# Antibody side chains at the surface of ParE

The starting design is an antibody Fv set against the plasmid stabilization system protein ParE from Bacteroidota. Residues are numbered sequentially along each chain, not by an antibody scheme. The structures and binding effects described here may be plausible, but all are computed and none has been measured.

Target: MAKEIIWTKRAISKFERIATYLEDHWSFNTAREFAIRTHQIIEIISEHPEIGTLEHAQNNIRGFKLTKHNRLFYRVSQKQIIILNLFDNRRNPSNKSF

Starting design: VH: EVQLVESGGGLVQPKGSLKLSCAASGFTFNYEFMNWVRQAPGKGLEWVARIAVLPGDIVTYYADSVKDRFTISRDDSQSMLYLQMNNLKTEDTAMYYCVRSSGHYWGQGTSVTVSS VL: DIQMTQSPASLSASVGETVTITCRASGNIESFLAWFQQKQGKSPQLLVYNANSLKDGVPSRFSGSGSGTQYSLKINSLQPEDFGSYYCQHRLEVPWTFGGGTKLEIK

Predicted complex (target, then binder):
């Protein structure tokens, strides 16, 4: 059964930054492919939340590698998948900020 | 070739309404973040609104100056971006530009004059 | 919200001179900064994105630099076609604010 997808404001901002970076730095097609892949992965996660790696057991936070450079973090609840963050390895090399 | 063509501008009285259109061609519109940016006569640029398509959601943003009066929308089947402008004020007088996400492509603009 | 302070507001220069326009952001914008040129009666045109990357077709006499909160656009050896208005814009997060602009005029 597919869970409801909820985006945090932080996650929305991160998605927009990555898409803008890809369009500016690489190409329009690269940014579009990122958006399509993100959409596909989130749909899979909504049906199969366990596909992501458990990153924080207490808060049921999982991570999933979207691309070579980008990682999606989400929390699983009974009814919802909460998209917490998208991490870009090239721009945020430091903390485990969910 | 990427093209953005705005239309629907004109002269309107305060408290009136207009709907601007932007026809997009030369790219796959469905996943693009689109913006409206305006420029009052003799003034600088002001971002007005943005519409983004996320997996499972469509998210809109507005500058404080237009919030609750303007509505940005899109029709992906026709590759059209819209700006519904209600309760217009003289301060909304400007050239309105349709802008693709990163600002690599701007339309020619459509002129809106709000005059009492 | 992040505010952009652009200076100078106007600038007079002669053909062949070198000019620098600056923008300061009220917070770190991580090099998510663009520069635009606007000629009278025309829509803005992108010159520089990501702080220091020139858009294809922009002459190499234009260069962008900076990081964090401080950014500059340098125009070497000014040509007649370079006169007009220039704007910076941050793209870190919505709202995407513009600098106040710099009008570059022939001296």
């Amino acid at each position: 059964m597919a869970k409801e997808i909820i985006w945090t404001k932080r996650a929305i901002s991160k998605f927009e930054r990555i898409a803008t970076y890809l369009e500016d730095h690489w190409s329009f097609n690269t940014a579009r492919e990122f958006a399509i892949r993100t959409h596909q992965i989130i749909e899979i996660i909504s049906e199969h939340p366990e596909i992501g790696t458990l990153e924080h057991a207490q808060n049921n936070i999982r991570g999933f590698k979207l691309t070579k450079h980008n990682r999606l973090f989400y929390r699983v609840s009974q009814k919802q998948i909460i998209i917490l963050n998208l991490f870009d390895n090239r721009r945020n090399p430091s903390n485990k900020s969910f | 070739e990427v093209q953005l063509v705005e239309s629907g501008g004109g002269l309107v009285q305060p408290k009136g309404s207009l709907k601007l259109s932007c026809a997009a061609s030369g790219f796959t519109f469905n996943y693009e973040f689109m913006n409206w940016v305006r420029q009052a006569p003799g003034k600088g640029l002001e971002w007005v609104a943005r519409i983004a398509v996320l997996p499972g959601d469509i998210v809109t943003y507005y500058a404080d100056s237009v919030k609750d009066r303007f509505t940005i929308s899109r029709d992906d089947s026709q590759s059209m971006l819209y700006l519904q402008m209600n309760n217009l004020k003289t301060e909304d007088t400007a050239m309105y530009y349709c802008v693709r996400s990163s600002g690599h492509y701007w339309g020619q603009g459509t002129s809106v004059t709000v005059s009492s | 919200d992040i505010q952009m302070t652009q200076s100078p507001a106007s600038l007079s220069a002669s053909v062949g001179e070198t000019v620098t326009i600056t923008c300061r952001a009220s917070g770190n914008i991580e090099s998510f900064l663009a520069w635009f040129q606007q000629k009278q009666g025309k829509s803005p045109q992108l010159l520089v994105y990501n702080a220091n990357s020139l858009k294809d077709g922009v002459p190499s006499r234009f260069s962008g630099s900076g990081s964090g909160t401080q950014y500059s656009l340098k125009i070497n050896s000014l040509q007649p076609e370079d006169f007009g208005s220039y704007y910076c814009q941050h793209r870190l997060e919505v709202p995407w604010t513009f600098g106040g602009g710099t009008k570059l005029e022939i001296k």

The Fv lies mainly across the target's helices. Heavy-chain CDR-H2 covers a largely nonpolar patch formed by target W7, I12, F15 and I42, while CDR-H1 and CDR-H3 meet a stretch bearing E16, E23, D24 and F28. The light chain reaches target R17, D24, H25 and R91. Each mutant is compared with its parent, the best design up to that point.

## The heavy-chain loops

Heavy-chain L54F replaces a CDR-H2 leucine that packs against target W7, I12 and F15. The change is predicted to be tolerated and is not kept. The ring retains those partners and reaches E16, while heavy-chain F33 loses contact with target A19. Either hydrophobic side chain seems to cover the patch adequately.

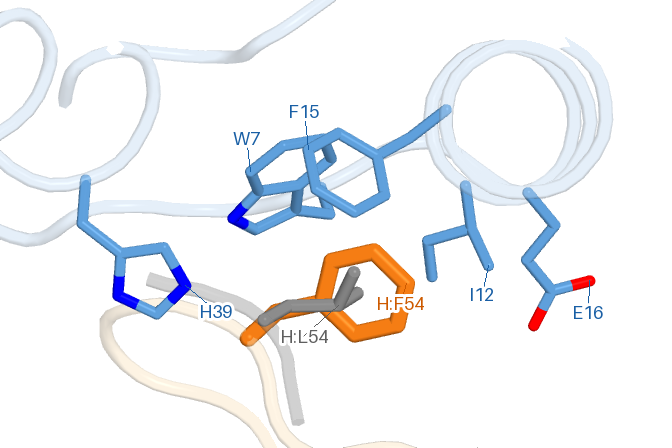
Heavy-chain L54F with target W7, I12, F15, E16 and H39, showing the old side chain in gray, the new in orange and target residues in blue. Only one of the repeated predictions is pictured each time, with dashes for its possible hydrogen bonds; the text follows the consensus of the predictions, so the two can differ.

In CDR-H3, heavy-chain S101D changes a serine that only grazes target E23. This mutant is predicted to bind far worse and is discarded. It cannot be placed reliably on the target, but a likely cause is repulsion between the new carboxylate and E23.

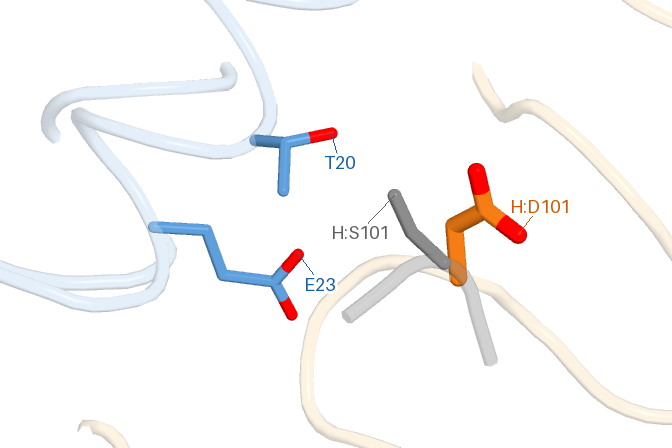
Heavy-chain S101D with target T20 and E23.

The next mutant combines heavy-chain G56V/S102D with light-chain S31G. Heavy-chain G56 brushes target H39, and S102 packs against target E23 and hydrogen-bonds to D24; light-chain S31 has no lasting contact. The combination is predicted to destabilize the complex, so the parent stays. Its binding geometry is uncertain. An aspartate beside two target acids is a reasonable suspect, but the three effects cannot be separated.

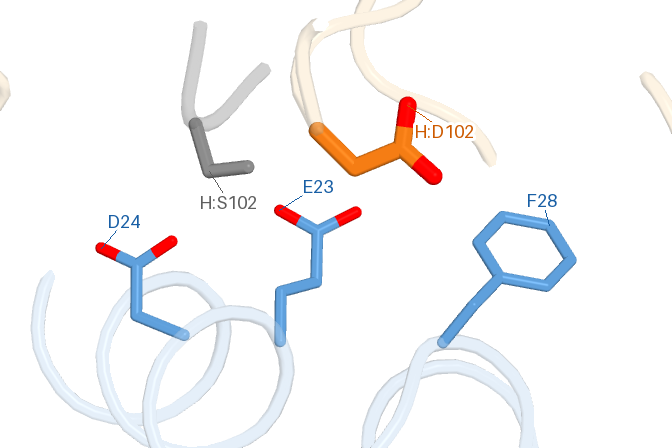
Heavy-chain S102D with target E23, D24 and F28.

Heavy-chain T28M lengthens a CDR-H1 side chain resting on target R32. Predicted binding is about the same, and threonine is retained. Methionine rests on the same arginine, and its extra length finds no new partner.

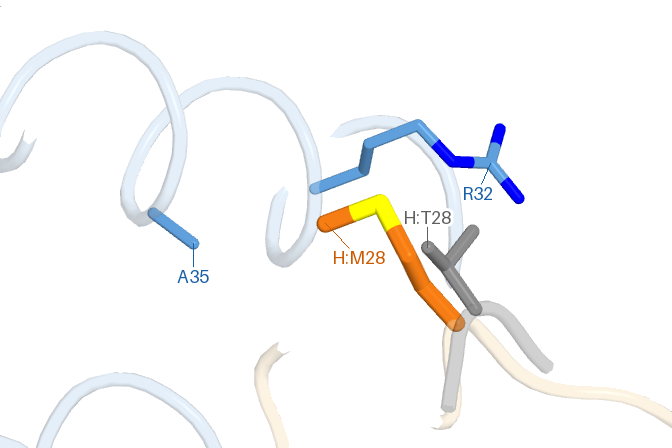
Heavy-chain T28M with target R32 and A35, the old binder laid onto the new pose.

Also in CDR-H1, heavy-chain F33R replaces a ring that packs against target F15, E16 and A19. The change is predicted to be advantageous, and the mutant becomes the parent. Arginine forms salt bridges with both E16 and E23, hydrogen-bonds to T20 and the E16 backbone, and still touches A19. Nearby contacts shift, with heavy-chain Y61 letting go of target E16. The gain probably comes from placing a long, positive hydrogen-bond donor between two acids that a phenyl ring cannot satisfy.

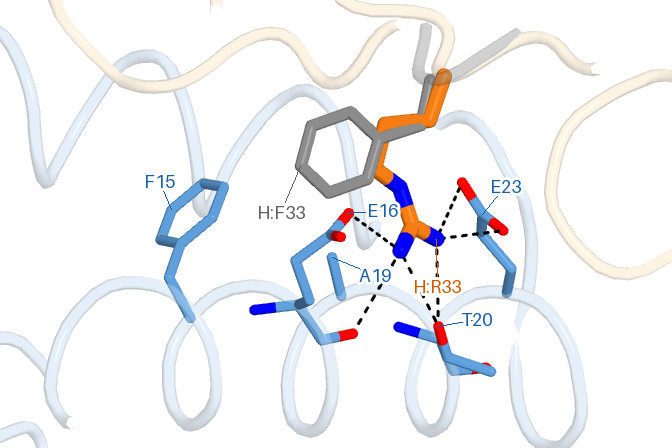
Heavy-chain F33R with target F15, E16, A19, T20 and E23.

## The light chain and CDR-H1

Light-chain V94I enlarges a CDR-L3 residue in glancing contact with target E16. It is predicted to be neutral and is left behind. Isoleucine merely skims target K9, so the added carbon apparently has little to bury itself against.

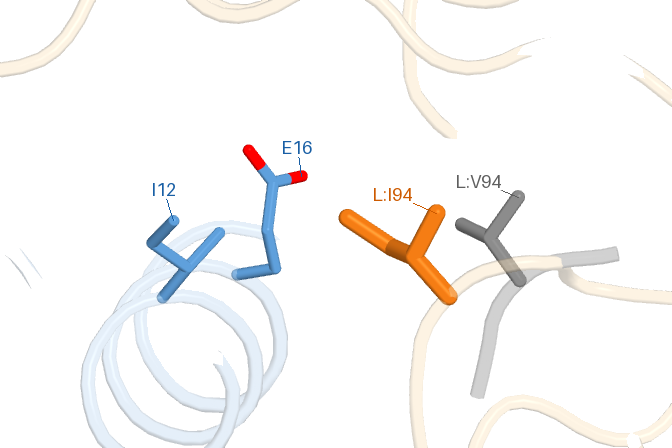
Light-chain V94I with target I12 and E16.

Heavy-chain Y31N removes a CDR-H1 ring that lies against target R32 and I36 in the parent. The loss is predicted to be tolerated, though tyrosine stays. Asparagine makes no persistent contact, which suggests that the ring's packing contributes little overall.

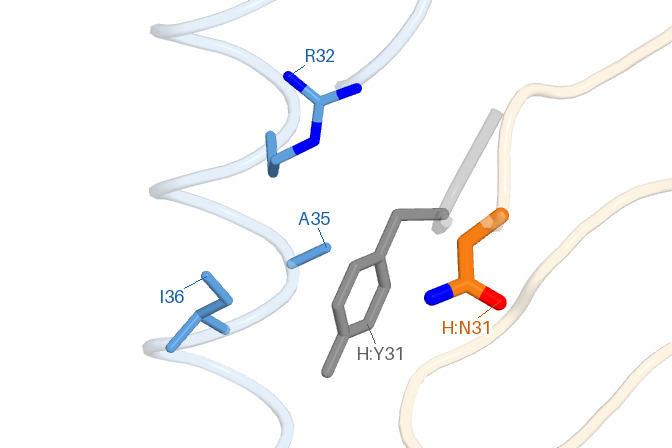
Heavy-chain Y31N with target R32, A35 and I36.

Light-chain Y49F takes the hydroxyl from a framework tyrosine that touches target D24 and H25 and hydrogen-bonds to the latter. The mutant is predicted to bind about as well as the parent, which is retained. Phenylalanine keeps only the D24 contact. The hydrogen bond may be worth little because water can take its place.

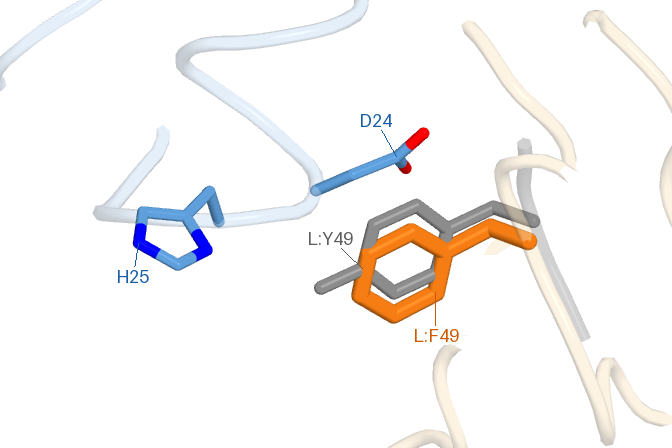
Light-chain Y49F with target D24 and H25.

In CDR-L3, light-chain L92V shortens a residue that meets target R17 through both packing and a backbone hydrogen bond. The change is predicted to be tolerated and is not adopted. Valine loses the packing but keeps the bond, which needs no particular side chain. A new salt bridge from light-chain E30 to target R17 may offset the loss.

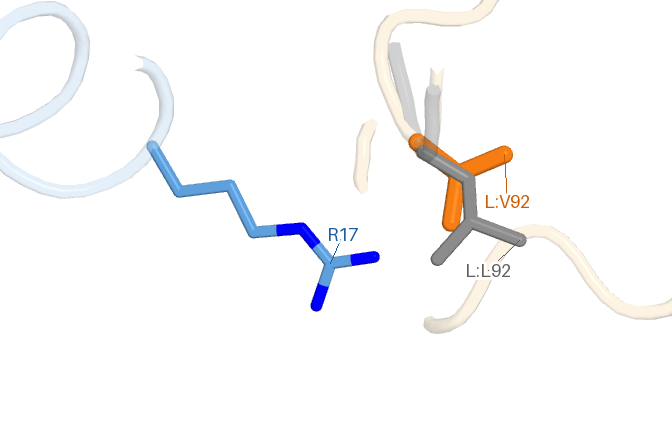
Light-chain L92V with target R17.

Light-chain Y49N removes the whole ring that lies against target D24 and H25. Predicted stability hardly moves, and the parent again stands. Asparagine still touches D24, while light-chain contacts around target R17 and T20 rearrange. With the phenylalanine result, this suggests that neither the hydroxyl nor the ring is essential.

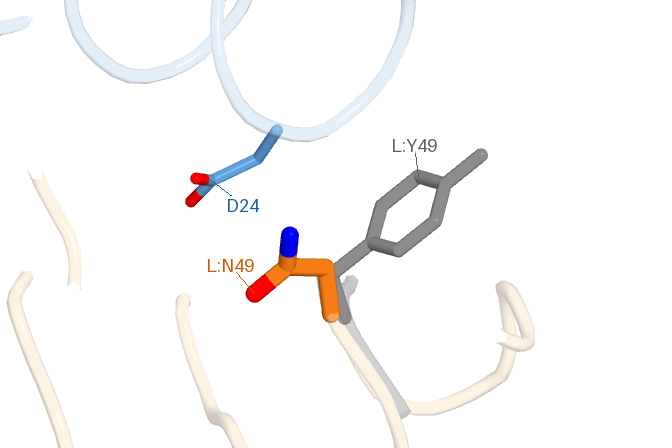
Light-chain Y49N with target D24, the old binder laid onto the new pose.

## Around target E16 and R17

Heavy-chain A52S/D57I, in CDR-H2, is combined with light-chain E93D, in CDR-L3. In the parent, A52 just reaches target E16, and neither acidic residue holds a steady contact. Together the changes are predicted to stabilize the complex, and all three are carried forward.

Heavy-chain S52 now hydrogen-bonds to target E16, as does Y61 once more, and I57 packs against target W7 and I12. Light-chain D93 hydrogen-bonds to target S13 and forms a salt bridge with R17. Each suits its surroundings: a hydroxyl beside an acid, a hydrocarbon on a nonpolar patch and a carboxylate beside an arginine. Their individual contributions are unknown.

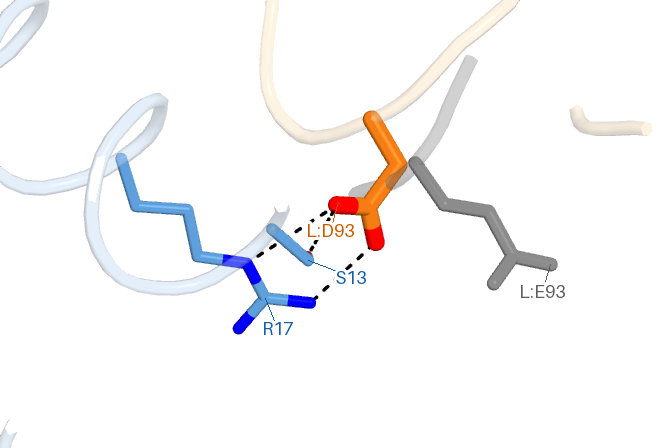
Light-chain E93D with target S13 and R17.

Light-chain E30D shortens a CDR-L1 acid that now only brushes target R17. No clear effect on binding is predicted, so glutamate remains. Aspartate makes a salt bridge and a backbone hydrogen bond with target R91. That arginine sits in a loop, where mobility and exposure to water may limit the value of an ion pair.

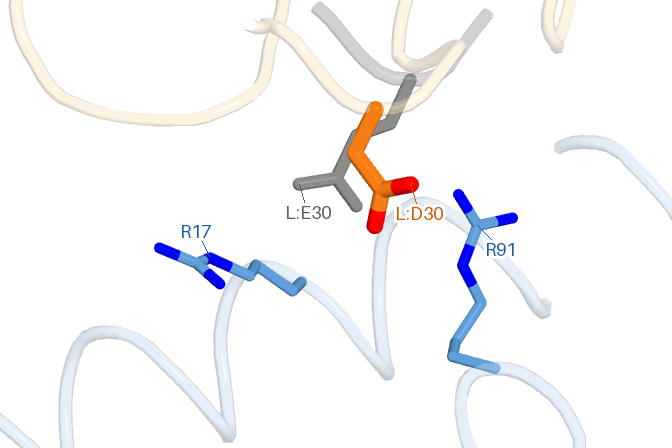
Light-chain E30D with target R17 and R91.

## Around target F28 and R32

Heavy-chain R100Y replaces a CDR-H3 arginine that leans on target F28. The swap is predicted to be tolerated and is not kept. Tyrosine packs against F28 and hydrogen-bonds to its backbone. Heavy-chain V2 and F27 also gain contact with that residue, but S101 and H104 lose theirs, and S101 gives up a hydrogen bond to target E23. These gains and losses seem to cancel.

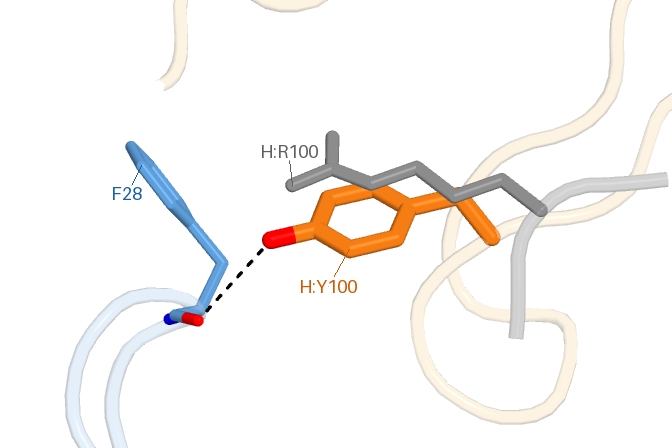
Heavy-chain R100Y with target F28.

Heavy-chain T28Y puts a ring in place of the threonine resting on target R32. The mutant is predicted to bind much like the parent and is set aside. Tyrosine, like methionine, simply keeps the R32 contact, suggesting a position indifferent to side-chain size.

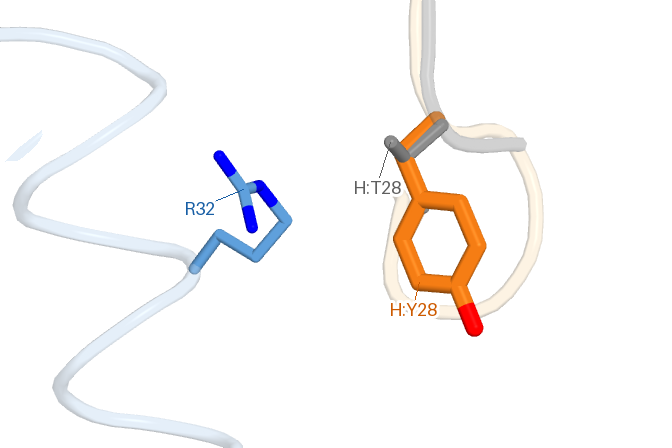
Heavy-chain T28Y with target R32.

Heavy-chain E32R reverses a CDR-H1 charge that sits close to the like charge of target E23. The reversal is predicted to be neutral, and glutamate stays. Arginine packs against target F28 without pairing with E23, while heavy-chain R100 loses its F28 contact and I57 slips off target I12. Any relief of repulsion may be spent on these rearrangements.

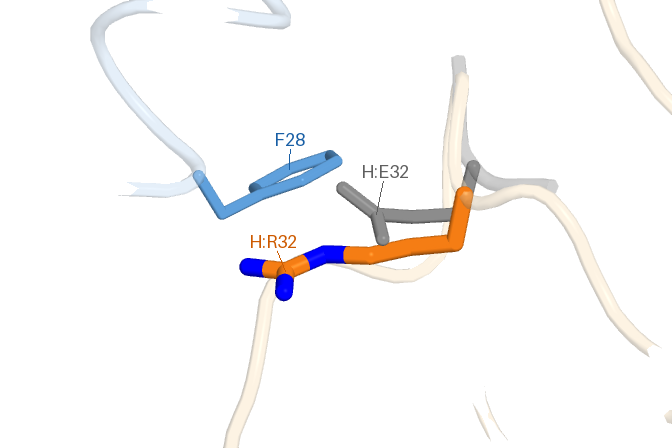
Heavy-chain E32R with target F28.

## CDR-H2 and target W7

Heavy-chain P55S replaces a proline that touches target W7, F15, T38, H39 and I42 and makes a backbone hydrogen bond to W7. The change is predicted to be tolerated, and proline is retained. Serine keeps only the packing against W7 and H39. The contacts do not explain why so much can be lost at so little cost.

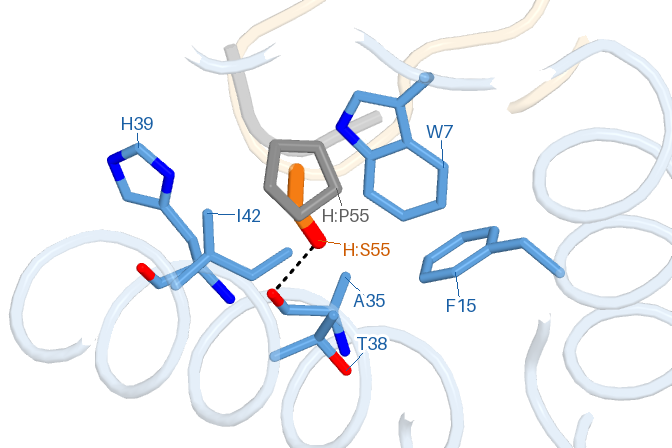
Heavy-chain P55S with target W7, F15, A35, T38, H39 and I42.

Heavy-chain G56T adds a side chain where glycine makes only slight contact with target H39. This mutant is predicted to bind better and becomes the parent. Threonine packs against target I5 and H39 and hydrogen-bonds to W7, probably filling empty space while supplying a polar partner. The similarly shaped valine appeared in a mutant predicted to be damaging, but with two other changes and a different parent, so the value of the hydroxyl itself remains open.

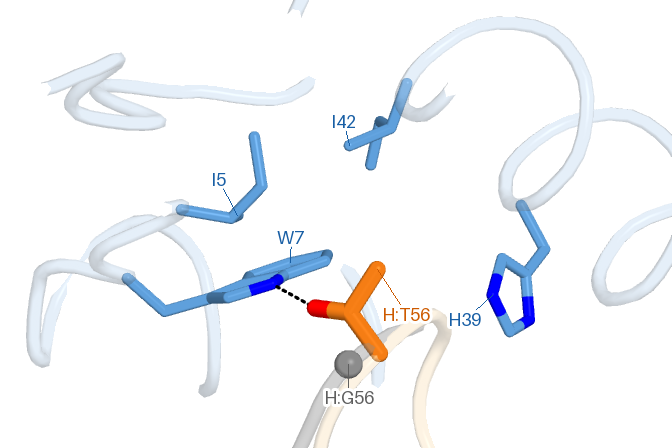
Heavy-chain G56T with target I5, W7, H39 and I42.

## What ParE asks of a binder

The best design carries heavy-chain F33R/A52S/G56T/D57I and light-chain E93D. It is predicted to bind far better than the starting design, with a confidently modelled interface.

Final design: VH: EVQLVESGGGLVQPKGSLKLSCAASGFTFNYERMNWVRQAPGKGLEWVARISVLPTIIVTYYADSVKDRFTISRDDSQSMLYLQMNNLKTEDTAMYYCVRSSGHYWGQGTSVTVSS VL: DIQMTQSPASLSASVGETVTITCRASGNIESFLAWFQQKQGKSPQLLVYNANSLKDGVPSRFSGSGSGTQYSLKINSLQPEDFGSYYCQHRLDVPWTFGGGTKLEIK

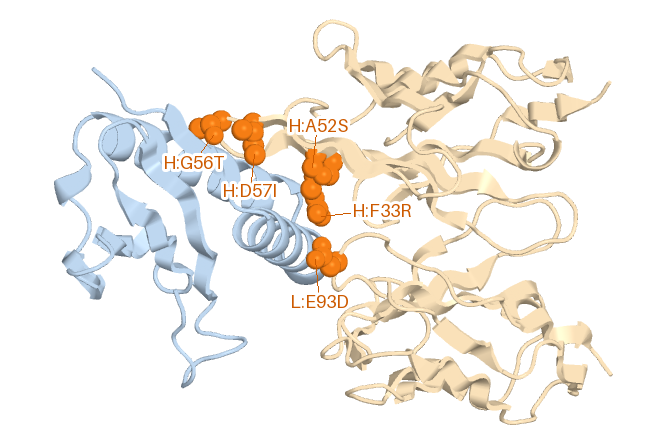
The whole final complex, with the target in pale blue, the binder in pale orange and side chains that differ from the start as orange spheres.

The predictions favor positive charge and hydrogen-bond donors over the target's acidic stretch. Heavy-chain R33 spans target E16 and E23, heavy-chain R50, S52 and Y61 converge on E16, and light-chain R91 pairs with target D24. Small hydroxyl side chains suit heavy-chain positions 101 and 102. Aspartate is best avoided at 101, and perhaps at 102, where the evidence is confounded.

Over target I5, W7, I12 and F15, the predictions favor close packing by CDR-H2: leucine or phenylalanine at heavy-chain position 54, threonine at 56 and possibly isoleucine at 57. That isoleucine, heavy-chain S52 and light-chain D93 are supported only as a group, and the aspartate's contacts do not persist in the final model.

Heavy-chain positions 28, 31, 32, 55 and 100 and light-chain positions 30, 49, 92 and 94 accept the substitutions tried with no clear predicted gain or loss. Extra bulk or an added contact is therefore not enough in itself. The predicted gains from single changes come from pairing the target's acids and filling the space beside its W7.